# Antibody mutations around the termini of a DUF2703 domain-containing protein

The most distinctive residue of this site was the N-terminal methionine of the target, a DUF2703 domain-containing protein, which sat between the two chains of an antibody Fv. All structures and outcomes here were computed, and none was tested experimentally.

Target sequence: MIPKIRRLEIEWKHFAVGDATCERCGQTGEALRAAVGELREEFFSLGVKINLTETLLDKTRIAESNEVRMNGVLLDKLLSASVVSTDCPSCGELAGESTCCRAIGIGDKIFEDLPVELIKAAAYRALGVESR

Starting Fv: VH: QVQLVQSGAEVKKPGSSVKVSCKASGYSTDLMIIHWVRQAPGQGLEWMGEINSFDGKTDYNQRFKGRVTITADESTSTAYMELSSLRSEDTAVYYCARDGIILLKIKVIWGQGTLVTVSS VL: DIVMTQTPLSLSVTPGQPASISCRSSQSVEDSDGDNYLHWYLQKPGQSPQLLIYEASRRASGVPDRFSGSGSGTDFTLKISRVEAEDVGVYYCMQSLQSPLTFGQGTKLEIK

The two are predicted to dock like this:
């Protein structure tokens, strides 16, 4: 919208059982919180608001686990990444069955959890930031 | 810098359609979210709709009653606005716009405008 | 639709003098976080619109500090502390709280 109030609404959906989540979700969660802190610091003077919403999924929705949306757009779309499925022992342990989980492919690399750098790159695309 | 370059002026007859293009060029060719705004001669600005180029989702001003279609082609860095069933009151300058943060500053980038004249 | 109403619609100002433009919305443009989705644009003669003020009071890139915005909810004001010749054009307020995005009618500023 022109101009929208500069908001970055991040939704993170992940599998959990009670307070426990799988390894890749745990690492993505840490990276998301770190990235939000860095983005808030970077854009504070511009009035950009950055919010993170966590949505817990049950085992019937494991295929959606670790999805990240920014202002409603999937992070994989923002990064022109592919989505692949990889063996996920820690989710399998929590779910009680052999399980594959969502991962992101960029070029030759597969990311089973999201590093801060990719989260920030997606955020910059969602905010229309020119870099480099 | 980033620029939005629009297609040239058009003269159309009532009842026909027009499709205006908006190409992102320069430093960045990402379309991101493109808005379309029009301005009739001597009149104010009117928002027509938007498209999110990353997922293709659109939001339209219902005043146009489904006559407007906004699309985007990321492979050519070009957004399009098509207005159908043209009437003389559709004579206007049509703008595309994209907002963003350039060098840590809030900026809205506008195309140069496209005059569409609808006359018999 | 949120209707945006500007006053005055026309303004003639001696260079160096202040100017003030009012914008009123038919319903609040403030969200639950207290942010006002109210923005000001200037369209200079023969040019595309340019953003001046976003979120009621924040200056956009390259905008001189003689421009200031204030207000909340439904009542907003754009002020120019000292009008210069380059400030001529039409000023629009615009709300982005809800679709459709809507503009005020515009305020034409001329130099006397």
């Amino acid at each position: 919208m022109i101009p929208k109030i500069r908001r970055l609404e991040i939704e993170w959906k992940h599998f959990a059982v009670g307070d426990a989540t799988c390894e890749r979700c745990g690492q993505t969660g840490e990276a998301l919180r770190a990235a939000v802190g860095e983005l808030r610091e970077e854009f504070f003077s511009l009035g950009v608001k950055i919010n993170l919403t966590e949505t817990l999924l049950d085992k019937t929705r494991i295929a959606e686990s670790n999805e990240v949306r920014m202002n409603g757009v999937l992070l994989d779309k923002l990064l022109s990444a592919s989505v692949v499925s990889t063996d996920c022992p820690s989710c399998g342990e929590l779910a009680g069955e052999s399980t594959c989980c969502r991962a992101i492919g960029i070029g030759d690399k597969i990311f089973e959890d999201l590093p801060v750098e990719l989260i920030k790159a997606a955020a910059y695309r969602a905010l229309g930031v020119e870099s480099r | 810098q980033v620029q939005l370059v629009q297609s040239g002026a058009e003269v159309k007859k009532p009842g026909s359609s027009v499709k205006v293009s908006c190409k992102a060029s320069g430093y960045s060719t990402d379309l991101m979210i493109i808005h379309w705004v029009r301005q009739a001669p001597g009149q104010g600005l009117e928002w027509m709709g938007e498209i999110n180029s990353f997922d293709g989702k659109t939001d339209y001003n219902q005043r146009f009653k489904g006559r407007v279609t906004i699309t985007a082609d990321e492979s050519t860095s070009t957004a399009y606005m098509e207005l159908s069933s043209l009437r003389s009151e559709d004579t206007a300058v049509y703008y595309c716009a994209r907002d963003g943060i350039i060098l840590l500053k809030i900026k809205v980038i506008w195309g140069q405008g496209t005059l569409v004249t609808v006359s018999s | 639709d949120i209707v945006m109403t500007q006053t005055p619609l026309s303004l003639s100002v001696t260079p160096g003098q202040p100017a003030s433009i009012s914008c009123r919305s038919s319903q609040s443009v403030e969200d639950s976080d207290g942010d006002n989705y109210l923005h000001w644009y200037l369209q200079k003669p023969g040019q595309s619109p340019q953003l001046l003020i976003y979120e009621a009071s924040r200056r956009a890139s390259g905008v001189p500090d003689r421009f200031s915005g204030s207000g909340s909810g439904t009542d907003f004001t754009l002020k120019i502390s000292r009008v210069e010749a380059e400030d001529v054009g039409v000023y629009y307020c615009m709300q982005s709280l809800q679709s459709p995005l809507t503009f005020g009618q515009g305020t034409k500023l001329e130099i006397k």

Numbering runs sequentially along each chain rather than by an antibody scheme. Initially, the light chain faced target Pro3, Arg7 and Lys49, while the heavy chain covered target Phe43, Leu46 and the C-terminal tail. Each candidate was compared with the parent sequence, meaning the best design up to that point.

## The heavy-chain CDR1 and CDR2 side

The first candidate changed heavy-chain glutamate 50 to tryptophan, and computed binding went down. The glutamate had grazed target Lys4, whereas the tryptophan found no stable partner. Light-chain Tyr41 gained packing and a hydrogen bond at target Met1, but removing a negative charge near the lysine may have cost more.

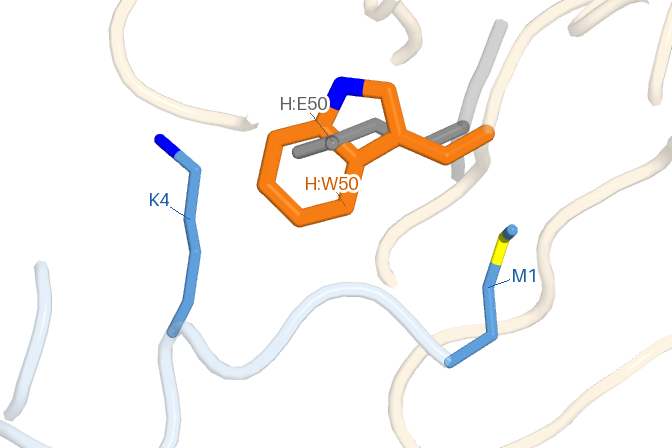
Heavy-chain glutamate 50 (gray) to tryptophan (orange), with target Met1 and Lys4 in blue. Here and below, any dashes link polar atoms that lie close in one sampled model; some don't hold up in repeat predictions, and the text doesn't count them.

Pairing heavy-chain tyrosine 27 to arginine with light-chain aspartate 31 to glutamate left predicted affinity about level, so the parent sequence stayed. The tyrosine's hold on target Arg132 and the aspartate's salt bridge to target Arg7 both disappeared. Light-chain Tyr37 picked up packing and a hydrogen bond with target Arg6, which may have compensated.

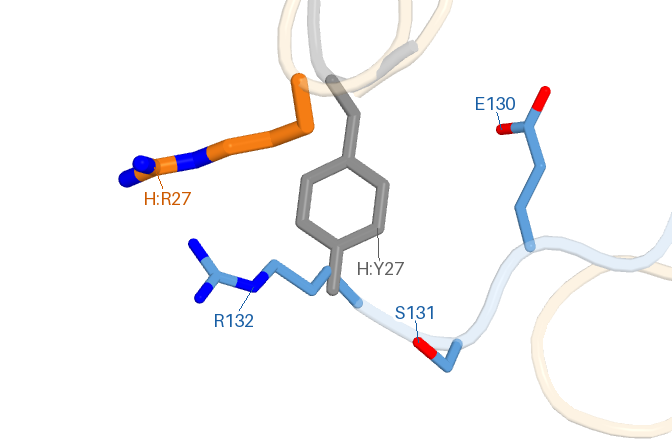
Heavy-chain tyrosine 27 to arginine, beside target Glu130, Ser131 and Arg132.

Heavy-chain methionine 32 to proline, together with heavy-chain lysine 105 to glutamate, was favored by the calculation, and both were carried forward. Position 32 still rested on target Gly128, and position 105 still only skimmed target Leu46. Elsewhere, heavy-chain Arg98 and Ile101 gained packing on target Glu130 and Leu127, respectively. That suggested a better-seated CDR3, though neither mutation could be credited alone.

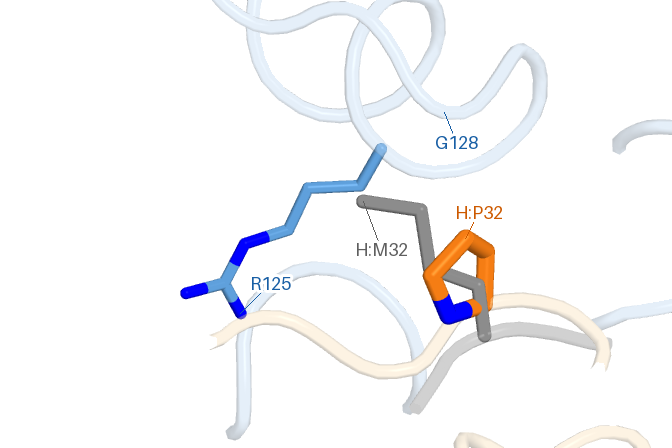
Heavy-chain methionine 32 to proline, near target Arg125 and Gly128.

Changing the new heavy-chain proline 32 to glutamine made little difference to computed binding, and proline was retained. Glutamine lay against target Gly128 as methionine and proline had, so this contact apparently did not require proline's rigid ring.

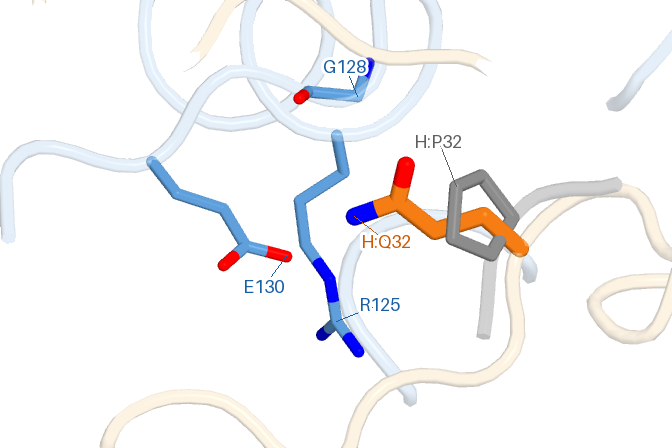
Heavy-chain proline 32 to glutamine, with target Arg125, Gly128 and Glu130.

## The CDR3 loops and the target's termini

With light-chain leucine 101 to methionine, predicted affinity held steady, and the mutation was not kept. Leucine had packed against target Met1, and the longer methionine also reached target Lys4. Meanwhile heavy-chain Leu103 lost contact with target Ser131, perhaps making an even trade.

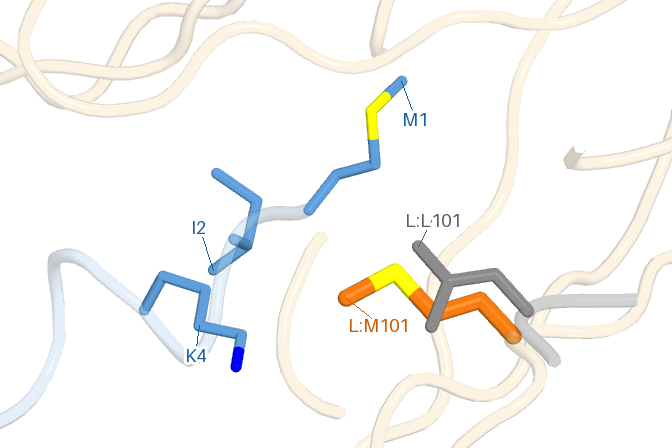
Light-chain leucine 101 to methionine, beside target Met1, Ile2 and Lys4.

Heavy-chain glycine 100 to arginine plus light-chain aspartate 33 to leucine was predicted to destabilize the complex severely. The glycine had lain near target Ile5, Leu127 and Gly128, and the aspartate had formed a salt bridge with target Arg7. The mutant could not be placed reliably, so crowding by arginine and loss of the charge pair remained only plausible causes.

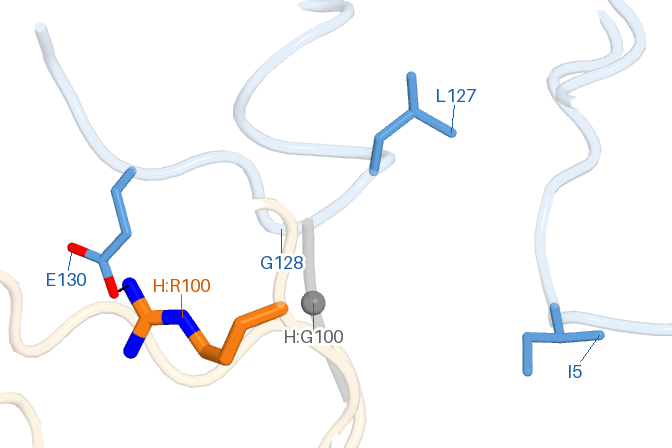
Heavy-chain glycine 100 to arginine, with target Ile5, Leu127, Gly128 and Glu130.

The next candidate combined heavy-chain isoleucine 33 to aspartate with light-chain leucine 101 to tyrosine, and predicted affinity rose. Where leucine had touched target Met1, tyrosine packed against target Lys4 and hydrogen-bonded to it. The aspartate, replacing a residue without a steady contact, just reached the same lysine. Both plausibly suited its charged amine, and they entered the parent sequence together.

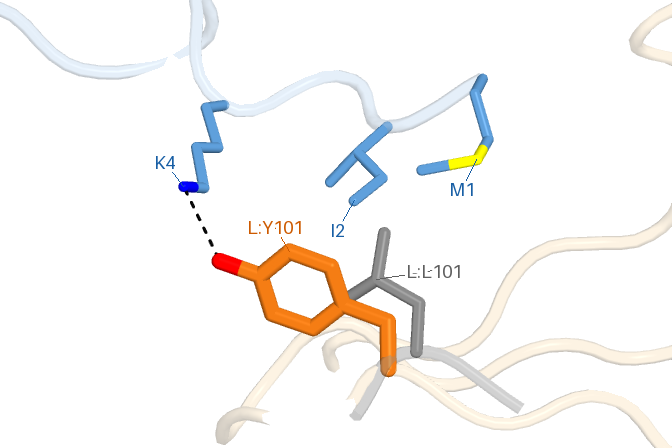
Light-chain leucine 101 to tyrosine, near target Met1, Ile2 and Lys4.

## The flanks of the interface

When heavy-chain phenylalanine 54 to glutamine accompanied light-chain tyrosine 54 to leucine, computed binding went down sharply. Glutamine kept the phenylalanine's contact with target Leu78 but exchanged packing on target Arg125 for a hydrogen bond to its backbone. Leucine lost the tyrosine's contacts with target Pro3 and Arg6. Flat rings pack well along arginine side chains, and losing either could have mattered.

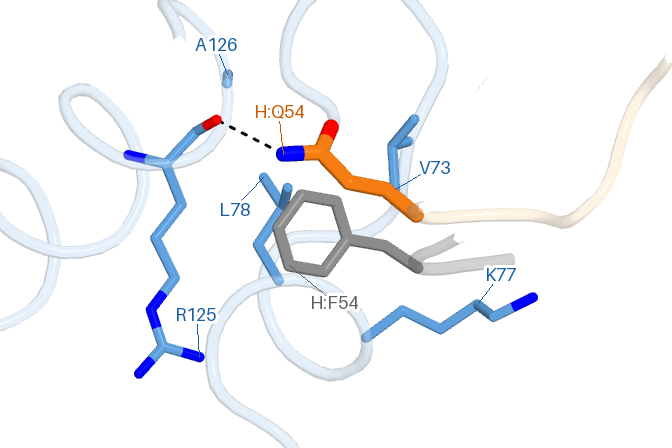
Heavy-chain phenylalanine 54 to glutamine, among target Val73, Lys77, Leu78 and Arg125.

On its own, light-chain aspartate 35 to tyrosine was inferior by the score. Salt bridges to target Arg7 and Lys49 gave way to packing on target Arg6, which in turn lost contact with light-chain Tyr54 and Arg58. This basic patch seemed to prefer a carboxylate to a neutral ring.

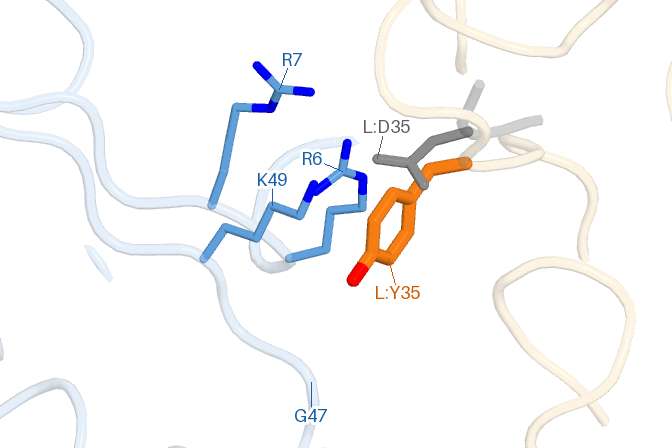
Light-chain aspartate 35 to tyrosine, facing target Arg6, Arg7 and Lys49.

Light-chain aspartate 35 to tyrosine returned alongside heavy-chain asparagine 52 to leucine, and predicted affinity fell steeply. The aspartate's salt bridges were again lost, with the ring now lying on target Lys49. Leucine pressed against target Val73, which asparagine had only brushed, but heavy-chain Asp55 lost its contact there. Heavy-chain Val2 and Arg98 also gave up contacts with the target's tail, possibly adding to the penalty.

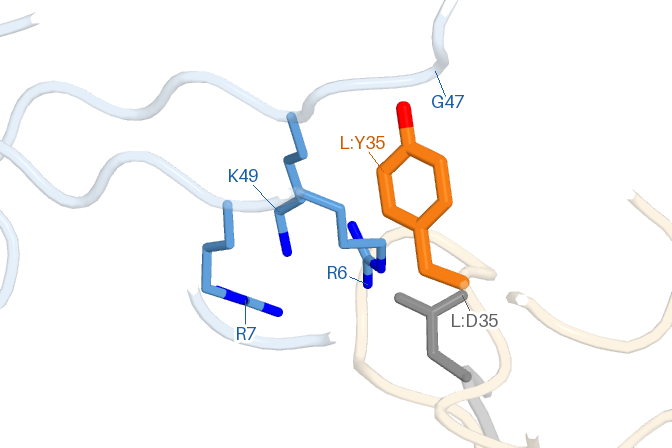
Light-chain aspartate 35 to tyrosine, with target Arg6, Arg7, Gly47 and Lys49.

## The cleft between the chains

The calculation was next applied to heavy-chain valine 108 to asparagine, which it disfavored. Valine had lightly touched target Met1 and Ile2, and asparagine grazed only Ile2. Such faint contacts explained little, although a polar amide may have been poorly suited to these hydrophobic neighbors.

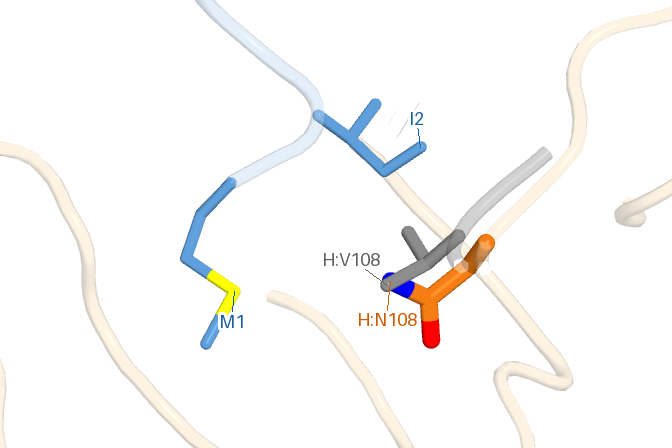
Heavy-chain valine 108 to asparagine, beside target Met1 and Ile2.

Light-chain methionine 94 to phenylalanine with light-chain serine 96 to isoleucine was predicted to destabilize the complex. Phenylalanine preserved the packing on target Met1, and isoleucine engaged target Ile2 and Pro3, where serine had scarcely reached Ile2. These contacts did not account for the decline, though the extra bulk may have shifted the target in the cleft.

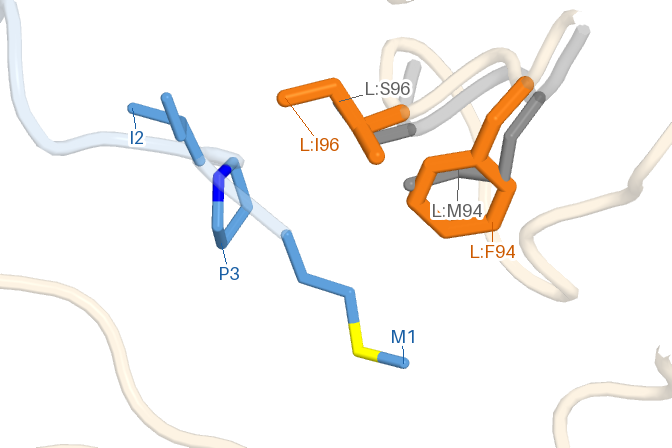
Light-chain serine 96 to isoleucine and methionine 94 to phenylalanine, around target Met1, Ile2 and Pro3.

## The heavy chain against the target's helices

Heavy-chain isoleucine 101 to arginine, made with light-chain tyrosine 37 to phenylalanine, was far inferior by the score. The isoleucine had nestled among target Phe43, Leu46, Leu127 and Val129, its backbone hydrogen-bonded to target Gly128 and Glu130. The tyrosine had hydrogen-bonded to target Arg7. No dependable binding mode emerged, but putting a charge in that hydrophobic pocket seemed the likelier problem.

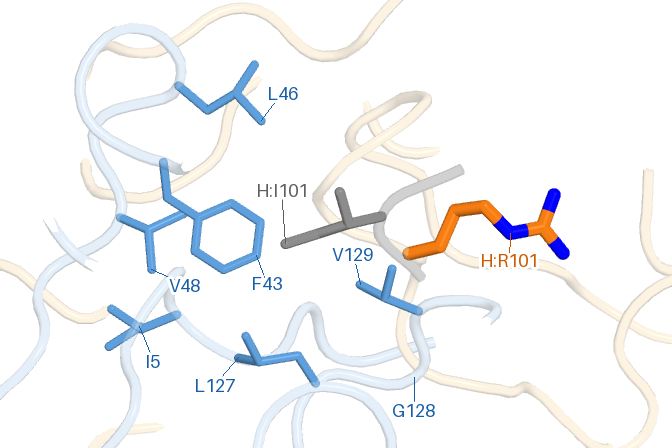
Heavy-chain isoleucine 101 to arginine, among target Phe43, Leu46, Leu127 and Val129.

Another candidate joined heavy-chain phenylalanine 54 to glutamine with the reversion of light-chain tyrosine 101 to leucine, and computed binding went down. Glutamine touched target Val73 and Leu78, again trading packing on target Arg125 for a bond to its backbone. Leucine surrendered the tyrosine's hold on target Lys4. Either loss could have been responsible.

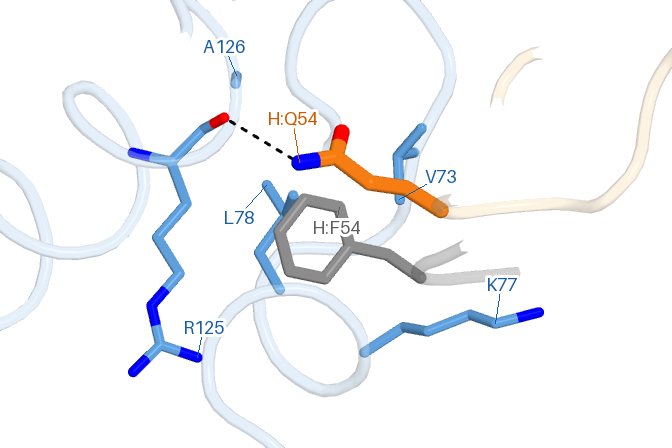
Heavy-chain phenylalanine 54 to glutamine, near target Val73, Leu78 and Arg125.

Heavy-chain leucine 104 to glycine was predicted to stabilize the complex and joined the parent sequence. Leucine had packed against target Phe43, whereas glycine merely skimmed target Leu46, and heavy-chain Tyr27 gained contact with target Ser131. The contacts offered no clear explanation, but glycine's backbone freedom may have relaxed the loop.

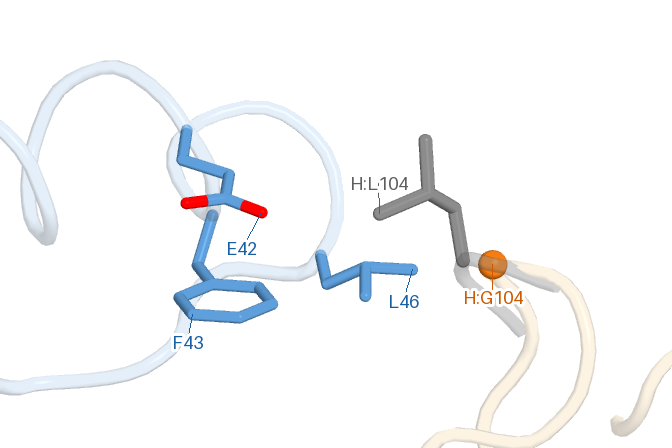
Heavy-chain leucine 104 to glycine, beside target Glu42, Phe43 and Leu46.

With heavy-chain phenylalanine 54 to leucine and heavy-chain isoleucine 101 to arginine, predicted affinity fell drastically. The ring had covered target Lys77, Leu78 and Arg125, and the isoleucine had filled the hydrophobic pocket. As in the earlier candidate carrying this arginine, no reliable complex was modelled, which cast suspicion on it without isolating its effect.

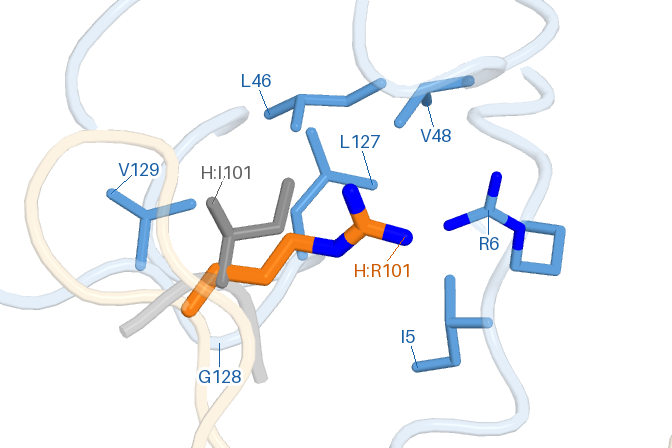
Heavy-chain isoleucine 101 to arginine, with target Ile5, Leu46, Val48, Leu127 and Val129.

## The interface as a whole

The best design carried heavy-chain Pro32, Asp33, Gly104 and Glu105, plus light-chain Tyr101. It was far superior to the starting Fv by the score, although its interface was predicted with only moderate confidence.

Final Fv: VH: QVQLVQSGAEVKKPGSSVKVSCKASGYSTDLPDIHWVRQAPGQGLEWMGEINSFDGKTDYNQRFKGRVTITADESTSTAYMELSSLRSEDTAVYYCARDGIILGEIKVIWGQGTLVTVSS VL: DIVMTQTPLSLSVTPGQPASISCRSSQSVEDSDGDNYLHWYLQKPGQSPQLLIYEASRRASGVPDRFSGSGSGTDFTLKISRVEAEDVGVYYCMQSLQSPYTFGQGTKLEIK

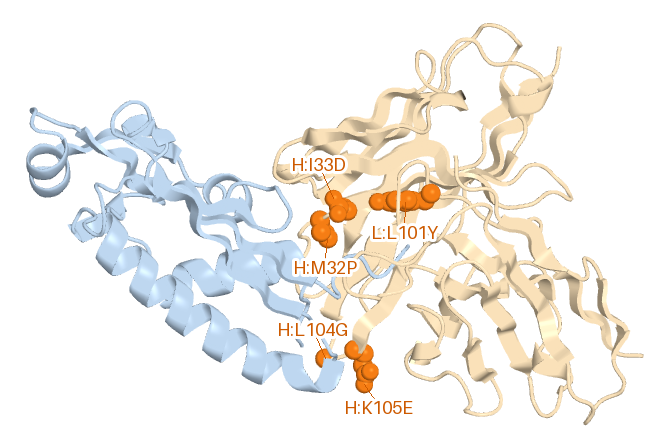
The final complex, with the target pale blue, the binder pale orange and the mutated side chains as orange spheres.

At the center of the site, the predictions favored keeping hydrophobic heavy-chain Ile101 against target Phe43, Leu46, Leu127 and Val129, with the CDR3 backbone paired to the target's tail and glycine at heavy-chain position 104. Target Met1 and Ile2 occupied a largely nonpolar cleft that included heavy-chain Val108 and light-chain Met94. An aromatic ring at heavy-chain position 54 appeared to suit target Leu78 and Arg125, although it was never changed alone.

Around that core, the predictions favored acidic and hydrogen-bonding partners for the target's basic residues. Heavy-chain Asp33, which arrived with light-chain Tyr101, joined heavy-chain Glu50 in salt bridges to target Lys4. Light-chain Asp31, Asp33 and Asp35 met target Arg7, with Asp35 also reaching target Lys49. The changes to avoid, by these calculations, were aromatic replacements for heavy-chain Glu50 or light-chain Asp35, added polarity or bulk in the cleft, and probably a positive charge in the hydrophobic pocket.